# Shaping a helical minibinder against YtrA

A patch of protein surface that mixes exposed hydrocarbon with amides and charges poses a chemical problem: a binder must cover the greasy groups without depriving the polar ones of partners. The site on YtrA, an HTH-type transcriptional repressor from *Corynebacterium choanae*, was such a patch, with leucine and asparagines on loops and lysines and aspartate on a helix.

Target sequence: MANRSRRAGVENFHMKINPLAETAIFQQIHDAVVDGVATGALGADDPLPSVRYVSQQFNVNPATVKKAYDLLAEEGITVTEPRSGTRIARSRPANRRHEVAEQLQRAIYYGRAIGLDADTLTDMFNEALTTP

Starting 90-residue binder: MSREERFEEIKEELRRQLRNILNLAVESGEFDKKTFHRALRNVYEDIKYEVKQQGLDEYLEEFKEAFEETFRELDKEFEERRREYERRRR

Predicted complex (target, then binder):
């Protein structure tokens, strides 16, 4: 499983971009990286593909890609160095717990509104936690 | 490169990316007007980020005007293509 896959985040990390989707392109790029980190496809110090590479690969403006990468850096998921590009941060402190808590509460409220009881919601949550 | 030249390049990129949205909609057979308009506005907002990142805020009104002009042109073309698509399916 050659060194080649470790040298190019794109090869180990599959980004799908649909400019016609409801989600904005920069958000799609951001979410792809988040998903890659969450599933283990991207690990600490792994480089992200360059802004130029992504722009050319998907025919999107480089500023759109930079916007996504800037957001990831603001969130502490990545670090960007002028000569080294963007890579997954080695340490990712959980300093945005409030945002996660809010999203969880919204999911619970929606679940209740469509008739899911607490036992069902608990089972769904536990199942989601064990899914890679 | 002068500020004006940098801004002109951004405007051309805006026009190119907006046309790319029309081309994708036609190619994919996606003729929902709300979907098309949303995609155009998303491109506008993303490229506006570049105008601000380059410190070209004095050009924001002209950038908006370029978007609105291109939007109208592409919306007209979108409707033309939608009618052609519907005719071929009948």
């Amino acid at each position: 499983m050659a060194n080649r896959s470790r040298r190019a985040g794109v090869e180990n990390f599959h980004m799908k971009i649909n400019p016609l989707a409801e989600t904005a392109i920069f958000q799609q790029i951001h979410d792809a990286v988040v998903d890659g980190v969450a599933t283990g496809a991207l690990g600490a110090d792994d480089p992200l593909p360059s802004v130029r590479y992504v722009s050319q690969q998907f025919n999107v403006n480089p500023a759109t890609v930079k916007k996504a990468y800037d957001l990831l850096a603001e969130e502490g998921i990545t670090v960007t160095e002028p000569r080294s590009g963007t890579r997954i941060a080695r340490s990712r402190p959980a300093n945005r717990r409030h945002e996660v808590a809010e999203q969880l509460q919204r999911a619970i409220y929606y679940g209740r509104a469509i008739g899911l009881d607490a036992d069902t919601l608990t089972d769904m949550f536990n199942e989601a936690l064990t899914t890679p | 490169m002068s500020r004006e030249e940098r801004f002109e390049e951004i405007k051309e990129e805006l026009r190119r990316q907006l046309r790319n949205i029309l081309n994708l909609a036609v190619e994919s057979g996606e003729f929902d007007k709300k979907t098309f308009h949303r995609a155009l506005r998303n491109v506008y907002e993303d490229i506006k980020y570049e105008v601000k990142q380059q410190g070209l805020d004095e050009y924001l009104e002209e950038f908006k005007e370029a978007f609105e002009e291109t939007f109208r042109e592409l919306d007209k073309e979108f409707e033309e293509r939608r009618r052609e698509y519907e005719r071929r399916r009948r």

All structures and effects on binding were a model's informed guesses, not measurements. Each trial altered the best design so far, called the current lead, and its swaps were kept only if predicted binding improved.

## Trial 1: L24A/E30W

Binder L24, in helix 1, rested against target P19 and L20, and the binder's loop residue E30 also met that leucine. The swaps were predicted to be very harmful to binding. The variant could not be placed reliably on the target, so no contacts were available to explain the loss.

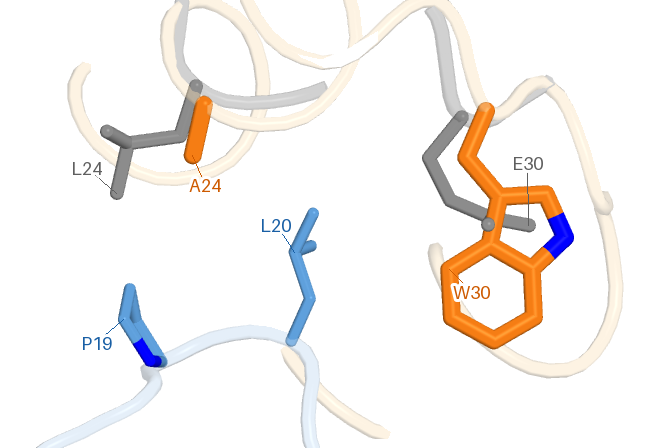
L24A/E30W near target P19 and L20, with old side chains gray, new ones orange and target residues blue. Here and below, any dashes link polar atoms that lie close in one sampled model; the discussion ignores those that don't recur across predictions.

## Trial 2: Q17S/S28R

In binder helix 1, Q17 lay against target V60, and S28 grazed target L20. Predicted binding was far better than that of the starting design, and this variant became the current lead. S17 hydrogen-bonded to target N61 and R28 to target N18, although binder Q53 lost its bond to target K66. Pairing both loop amides plausibly explained the gain.

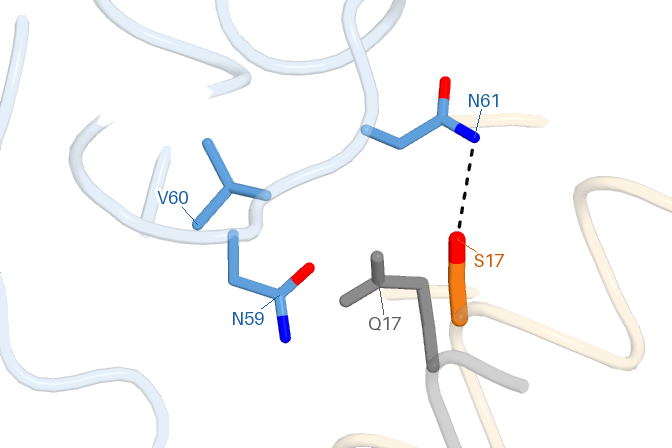
Q17S beside target N59, V60 and N61.

## Trial 3: E13R/S17L/Q53D

Binder E13 brushed target N61, to which S17 was bonded, while Q53 in helix 2 skimmed target K66 and D70. Compared with the current lead, the variant showed a large loss of predicted affinity. R13 bonded to N61, L17 covered target N59 through N61, and D53 had no steady partner. Contacts shifted elsewhere too, with binder E30 and T35 leaving target L20, suggesting that the bulkier residues reseated the binder.

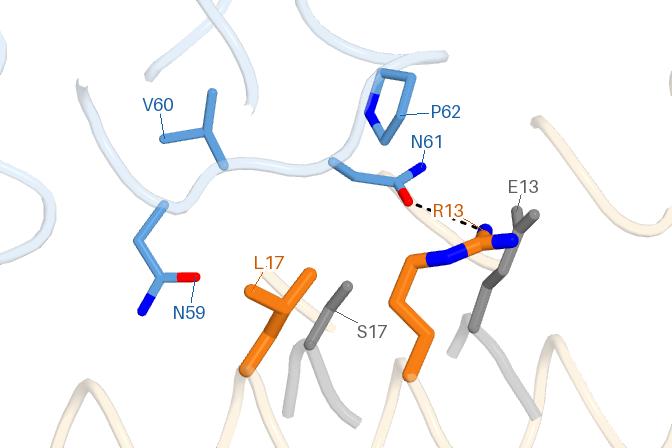
S17L and E13R beside target N59 through P62.

## Trial 4: E50V/Q53S

Binder E50 leaned on target A63, one turn from Q53 and its light contacts with target K66 and D70. The computed consequence was weakened binding. V50 still met A63, but S53 made no steady contact, perhaps because serine was too short to reach the charged pair.

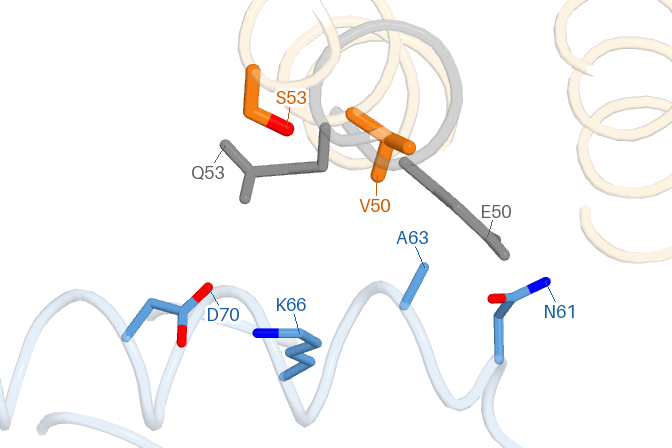
E50V/Q53S near target A63, K66 and D70.

## Trial 5: E13D/L24T/I47V

Binder E13 lightly touched target N61, I47 pressed against it, and L24 covered target P19 and L20. Modelled binding improved, and all three swaps were carried forward. D13 formed a backbone hydrogen bond with N61, while T24 and V47 kept their predecessors' partners. Smaller side chains may have let the surfaces settle together.

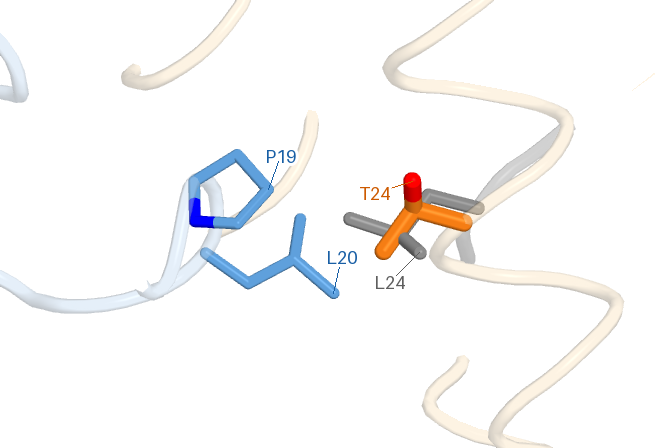
L24T beside target P19 and L20.

## Trial 6: S17T/I21Y

Binder S17 bonded to and nestled against target N61, and I21 grazed target P19 and L20. With these swaps, binding was expected to decrease. T17 kept the bond and Y21 reached target P19 and I25, but binder T24 lost P19. The ring may have displaced its neighbour, or threonine's extra methyl may have fitted poorly.

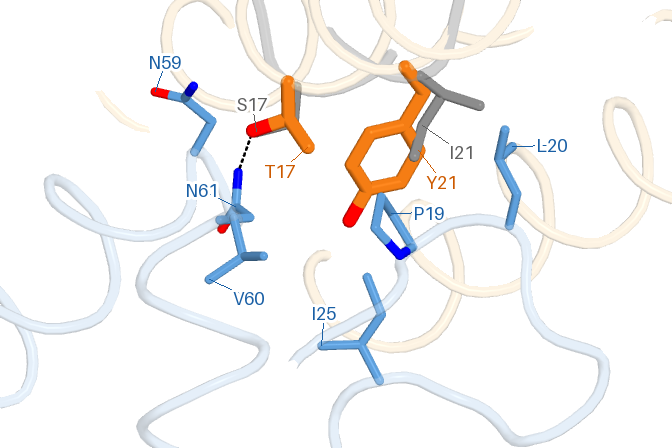
I21Y and S17T near target P19, I25 and N61.

## Trial 7: I21T/R28S

Binder I21 sat at the edge of target P19 and L20, and R28 bonded to target N18. The pair of swaps was predicted to be severely harmful. Both new residues only brushed L20, and the N18 bond vanished, though binder Q53 regained target K66. Shortening both side chains probably loosened the hold on this loop.

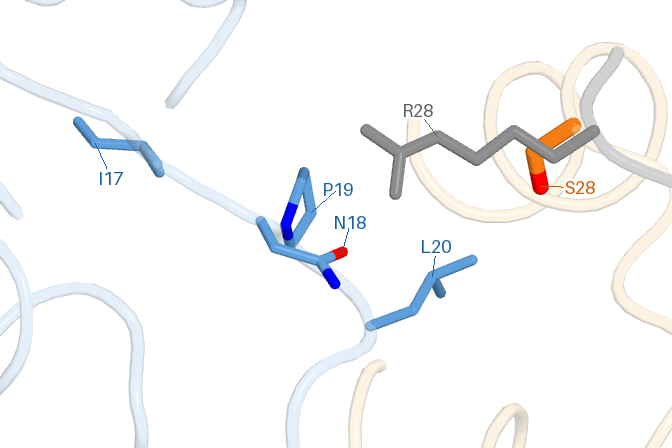
R28S beside target I17 through L20.

## Trial 8: I21V/Q53E

Binder I21 made glancing contact with target P19 and L20, as Q53 did with target K66 and D70. Predicted binding was far worse than that of the current lead. V21 grazed only L20. E53 formed a salt bridge with K66 but lay near the negative D70, so repulsion may have offset the attraction while valine gave up hydrophobic cover.

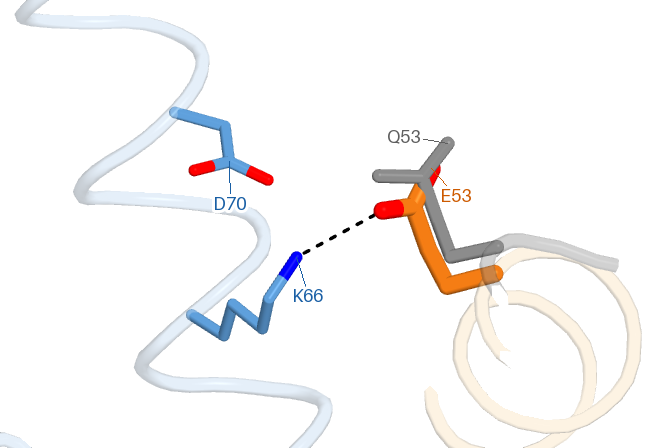
Q53E near target K66 and D70.

## Trial 9: I21M/R38L/V47F

Binder I21 skimmed target P19 and L20, R38 lay along target E22, and V47 met target N61. The variant showed a steep loss of computed affinity. M21, L38 and F47 rested on P19, E22 and N61 respectively, but binder S17 lost its N61 bond and T24 left P19. Phenylalanine may have crowded the asparagine, and leucine removed a positive charge beside an acid.

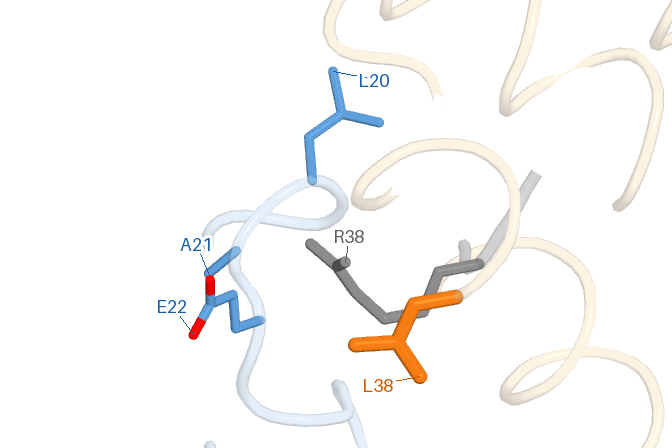
R38L beside target L20, A21 and E22.

## Trial 10: N42G/E50V

In binder helix 2, N42 scarcely reached target A24, and E50 leaned on target A63. The predicted consequence was strengthened binding, and both swaps entered the current lead. G42 had no steady partner, V50 kept A63, binder V47 moved from target N61 to A63, and Q53 bonded to target K66 and D70. Since E50V had fared worse alongside Q53S, the accompanying swap appeared to matter, although the lead had also changed since then.

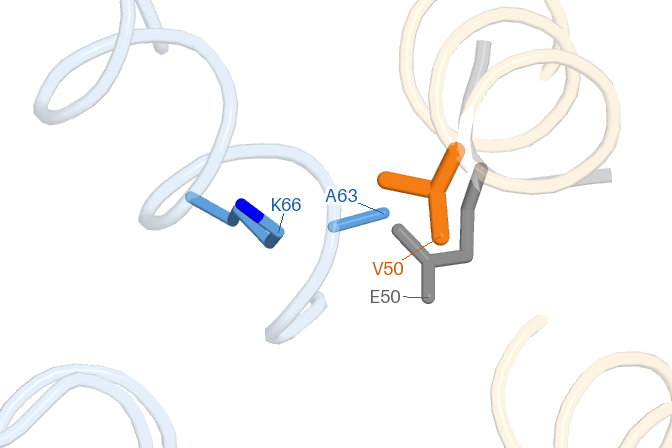
E50V beside target A63 and K66.

## Trial 11: E30F/D46P

Binder E30 lay against target L20, while D46 hydrogen-bonded to target T64 and formed a salt bridge with target K67. Modelled binding was greatly impaired. F30 kept L20, and P46 touched target A63, T64 and K67 without either polar link. Losing those links was a likely cause, and proline, lacking a backbone NH, may also have strained helix 2.

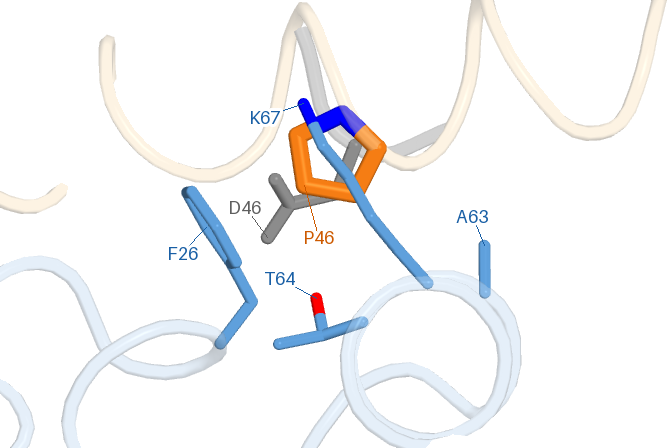
D46P near target F26, A63, T64 and K67.

## Trial 12: T24E/E45D

Binder T24 now rested on target L20, and E45 brushed target K67. Binding was expected to stay about level, so the current lead stood. E24 met target P19, and D45 still grazed K67. Binder R28 lost its bond to target N18, suggesting that this bond alone was not essential.

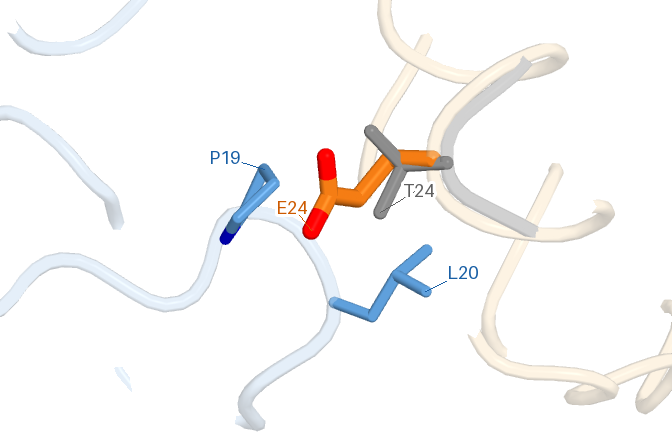
T24E beside target P19 and L20.

## Trial 13: Q54E/F63A

Neither binder Q54 in helix 2 nor binder F63 in helix 3 steadily touched the target. The swaps were predicted to be beneficial and were kept. The new residues also lacked steady contacts. Elsewhere, binder D13 gained target P62 and D46 gained target A63, while V47 left that alanine and Q53 lost both hydrogen bonds. These contacts did not clearly explain the gain, which may have reflected a shift among the binder's helices.

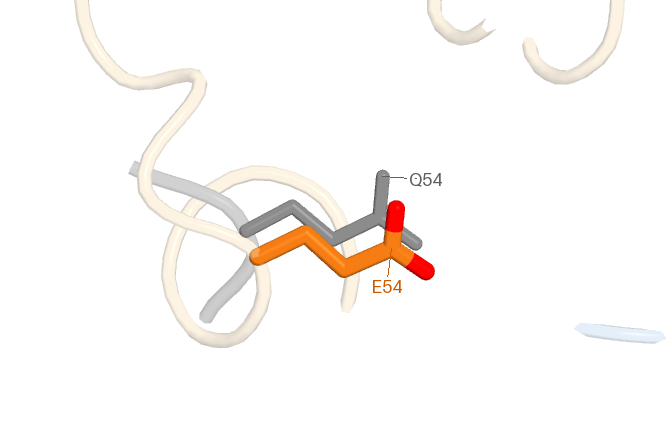
Q54E, with no target residue close enough to be drawn.

## Trial 14: D13W/T35I

Binder D13 had a backbone bond with target N61 and touched target P62, while T35 met target L20. Predicted binding was worse than that of the current lead. Both replacements kept these contacts, and binder N20 and A25 gained others, so the contacts left the loss unexplained.

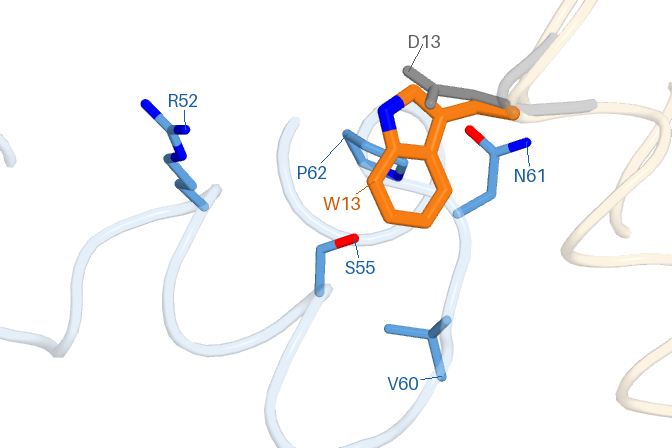
D13W near target R52, S55, N61 and P62.

## Trial 15: A25S/A39V

Binder A25 grazed target L20, and A39 grazed both target P19 and L20. The variant showed essentially no change in predicted affinity and was set aside. V39 settled against both residues, S25 stayed marginal, and binder R38 bonded to the backbone of target A21 and E22. The added contacts apparently brought no net benefit.

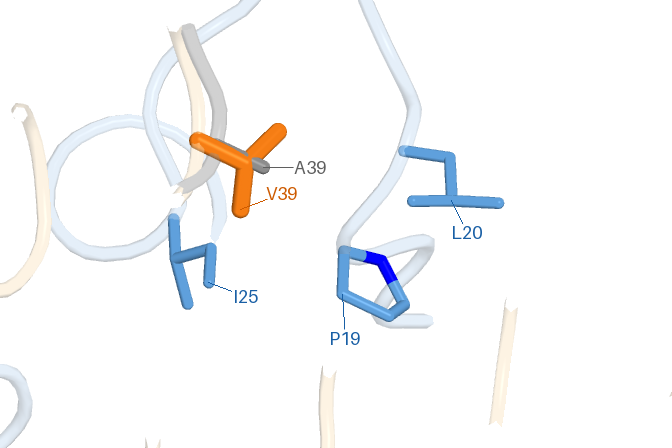
A39V near target P19, L20 and I25.

## Trial 16: D13Y/L14N

Binder D13 engaged target N61 and P62, and L14 just reached N61. The computed consequence was greatly weakened binding. Y13 kept P62 but lost the backbone bond, and N14 remained peripheral. Binder S17 traded its earlier N61 bond for one to that residue's backbone. Disturbing this polar network probably contributed, as might losing a leucine that supported the binder's fold.

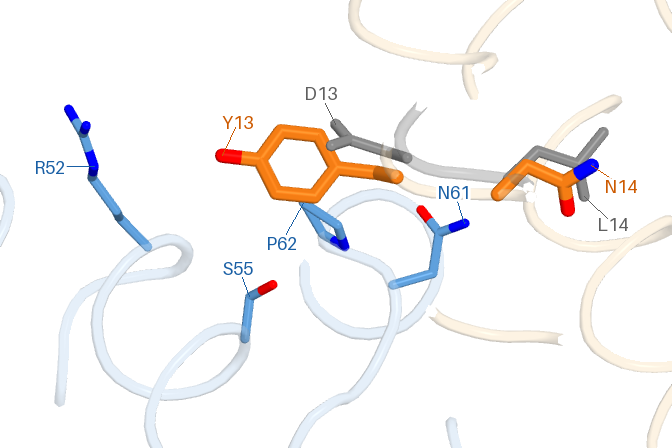
D13Y/L14N near target R52, S55, N61 and P62.

## The final design

The best design came from trial 13 and carried E13D/Q17S/L24T/S28R/N42G/I47V/E50V/Q54E/F63A. It was predicted to bind far better than the start, with a confidently modelled interface.

Final sequence: MSREERFEEIKEDLRRSLRNILNTAVERGEFDKKTFHRALRGVYEDVKYVVKQEGLDEYLEEAKEAFEETFRELDKEFEERRREYERRRR

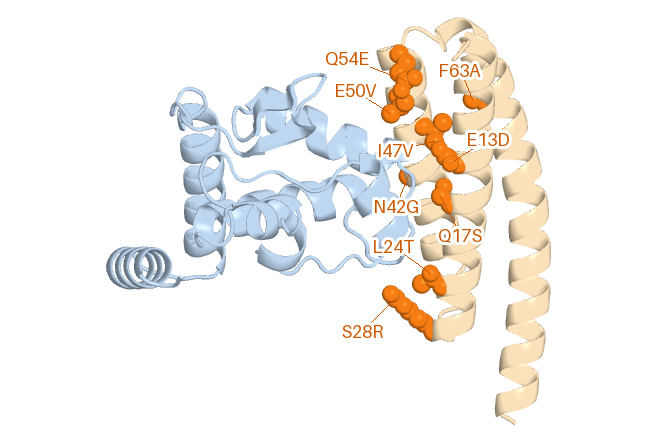
The final complex, with the target pale blue, the binder pale orange and side chains that differ from the start as orange spheres.

## What this target wants from a binder

Because swaps were always made in groups, preferences at single positions remained inferences. Around target N61 and P62, the predictions favored small polar binder residues, D13 and S17, with V43 adding hydrophobic contact. Variants that enlarged binder positions 13, 17 or 47 fared worse.

Along the target loop from N18 to E22, they favored binder R28 as a long hydrogen-bond donor to N18, T24 against P19, E30 and T35 against L20, and positive R38 beside E22. Binder position 24 accepted polar residues, whereas every variant that replaced I21 or put an aromatic ring at position 30 lost ground.

On the target helix, they favored acidic binder D46 pairing with T64 and K67, Y49 offering its ring to K67 and a hydrogen bond to D70, and compact, nonpolar V50 against A63 and K66. They argued against proline at binder position 46, and against an acid or serine in place of Q53. Overall, the predictions favored well-placed polar partners and modest side chains over added bulk.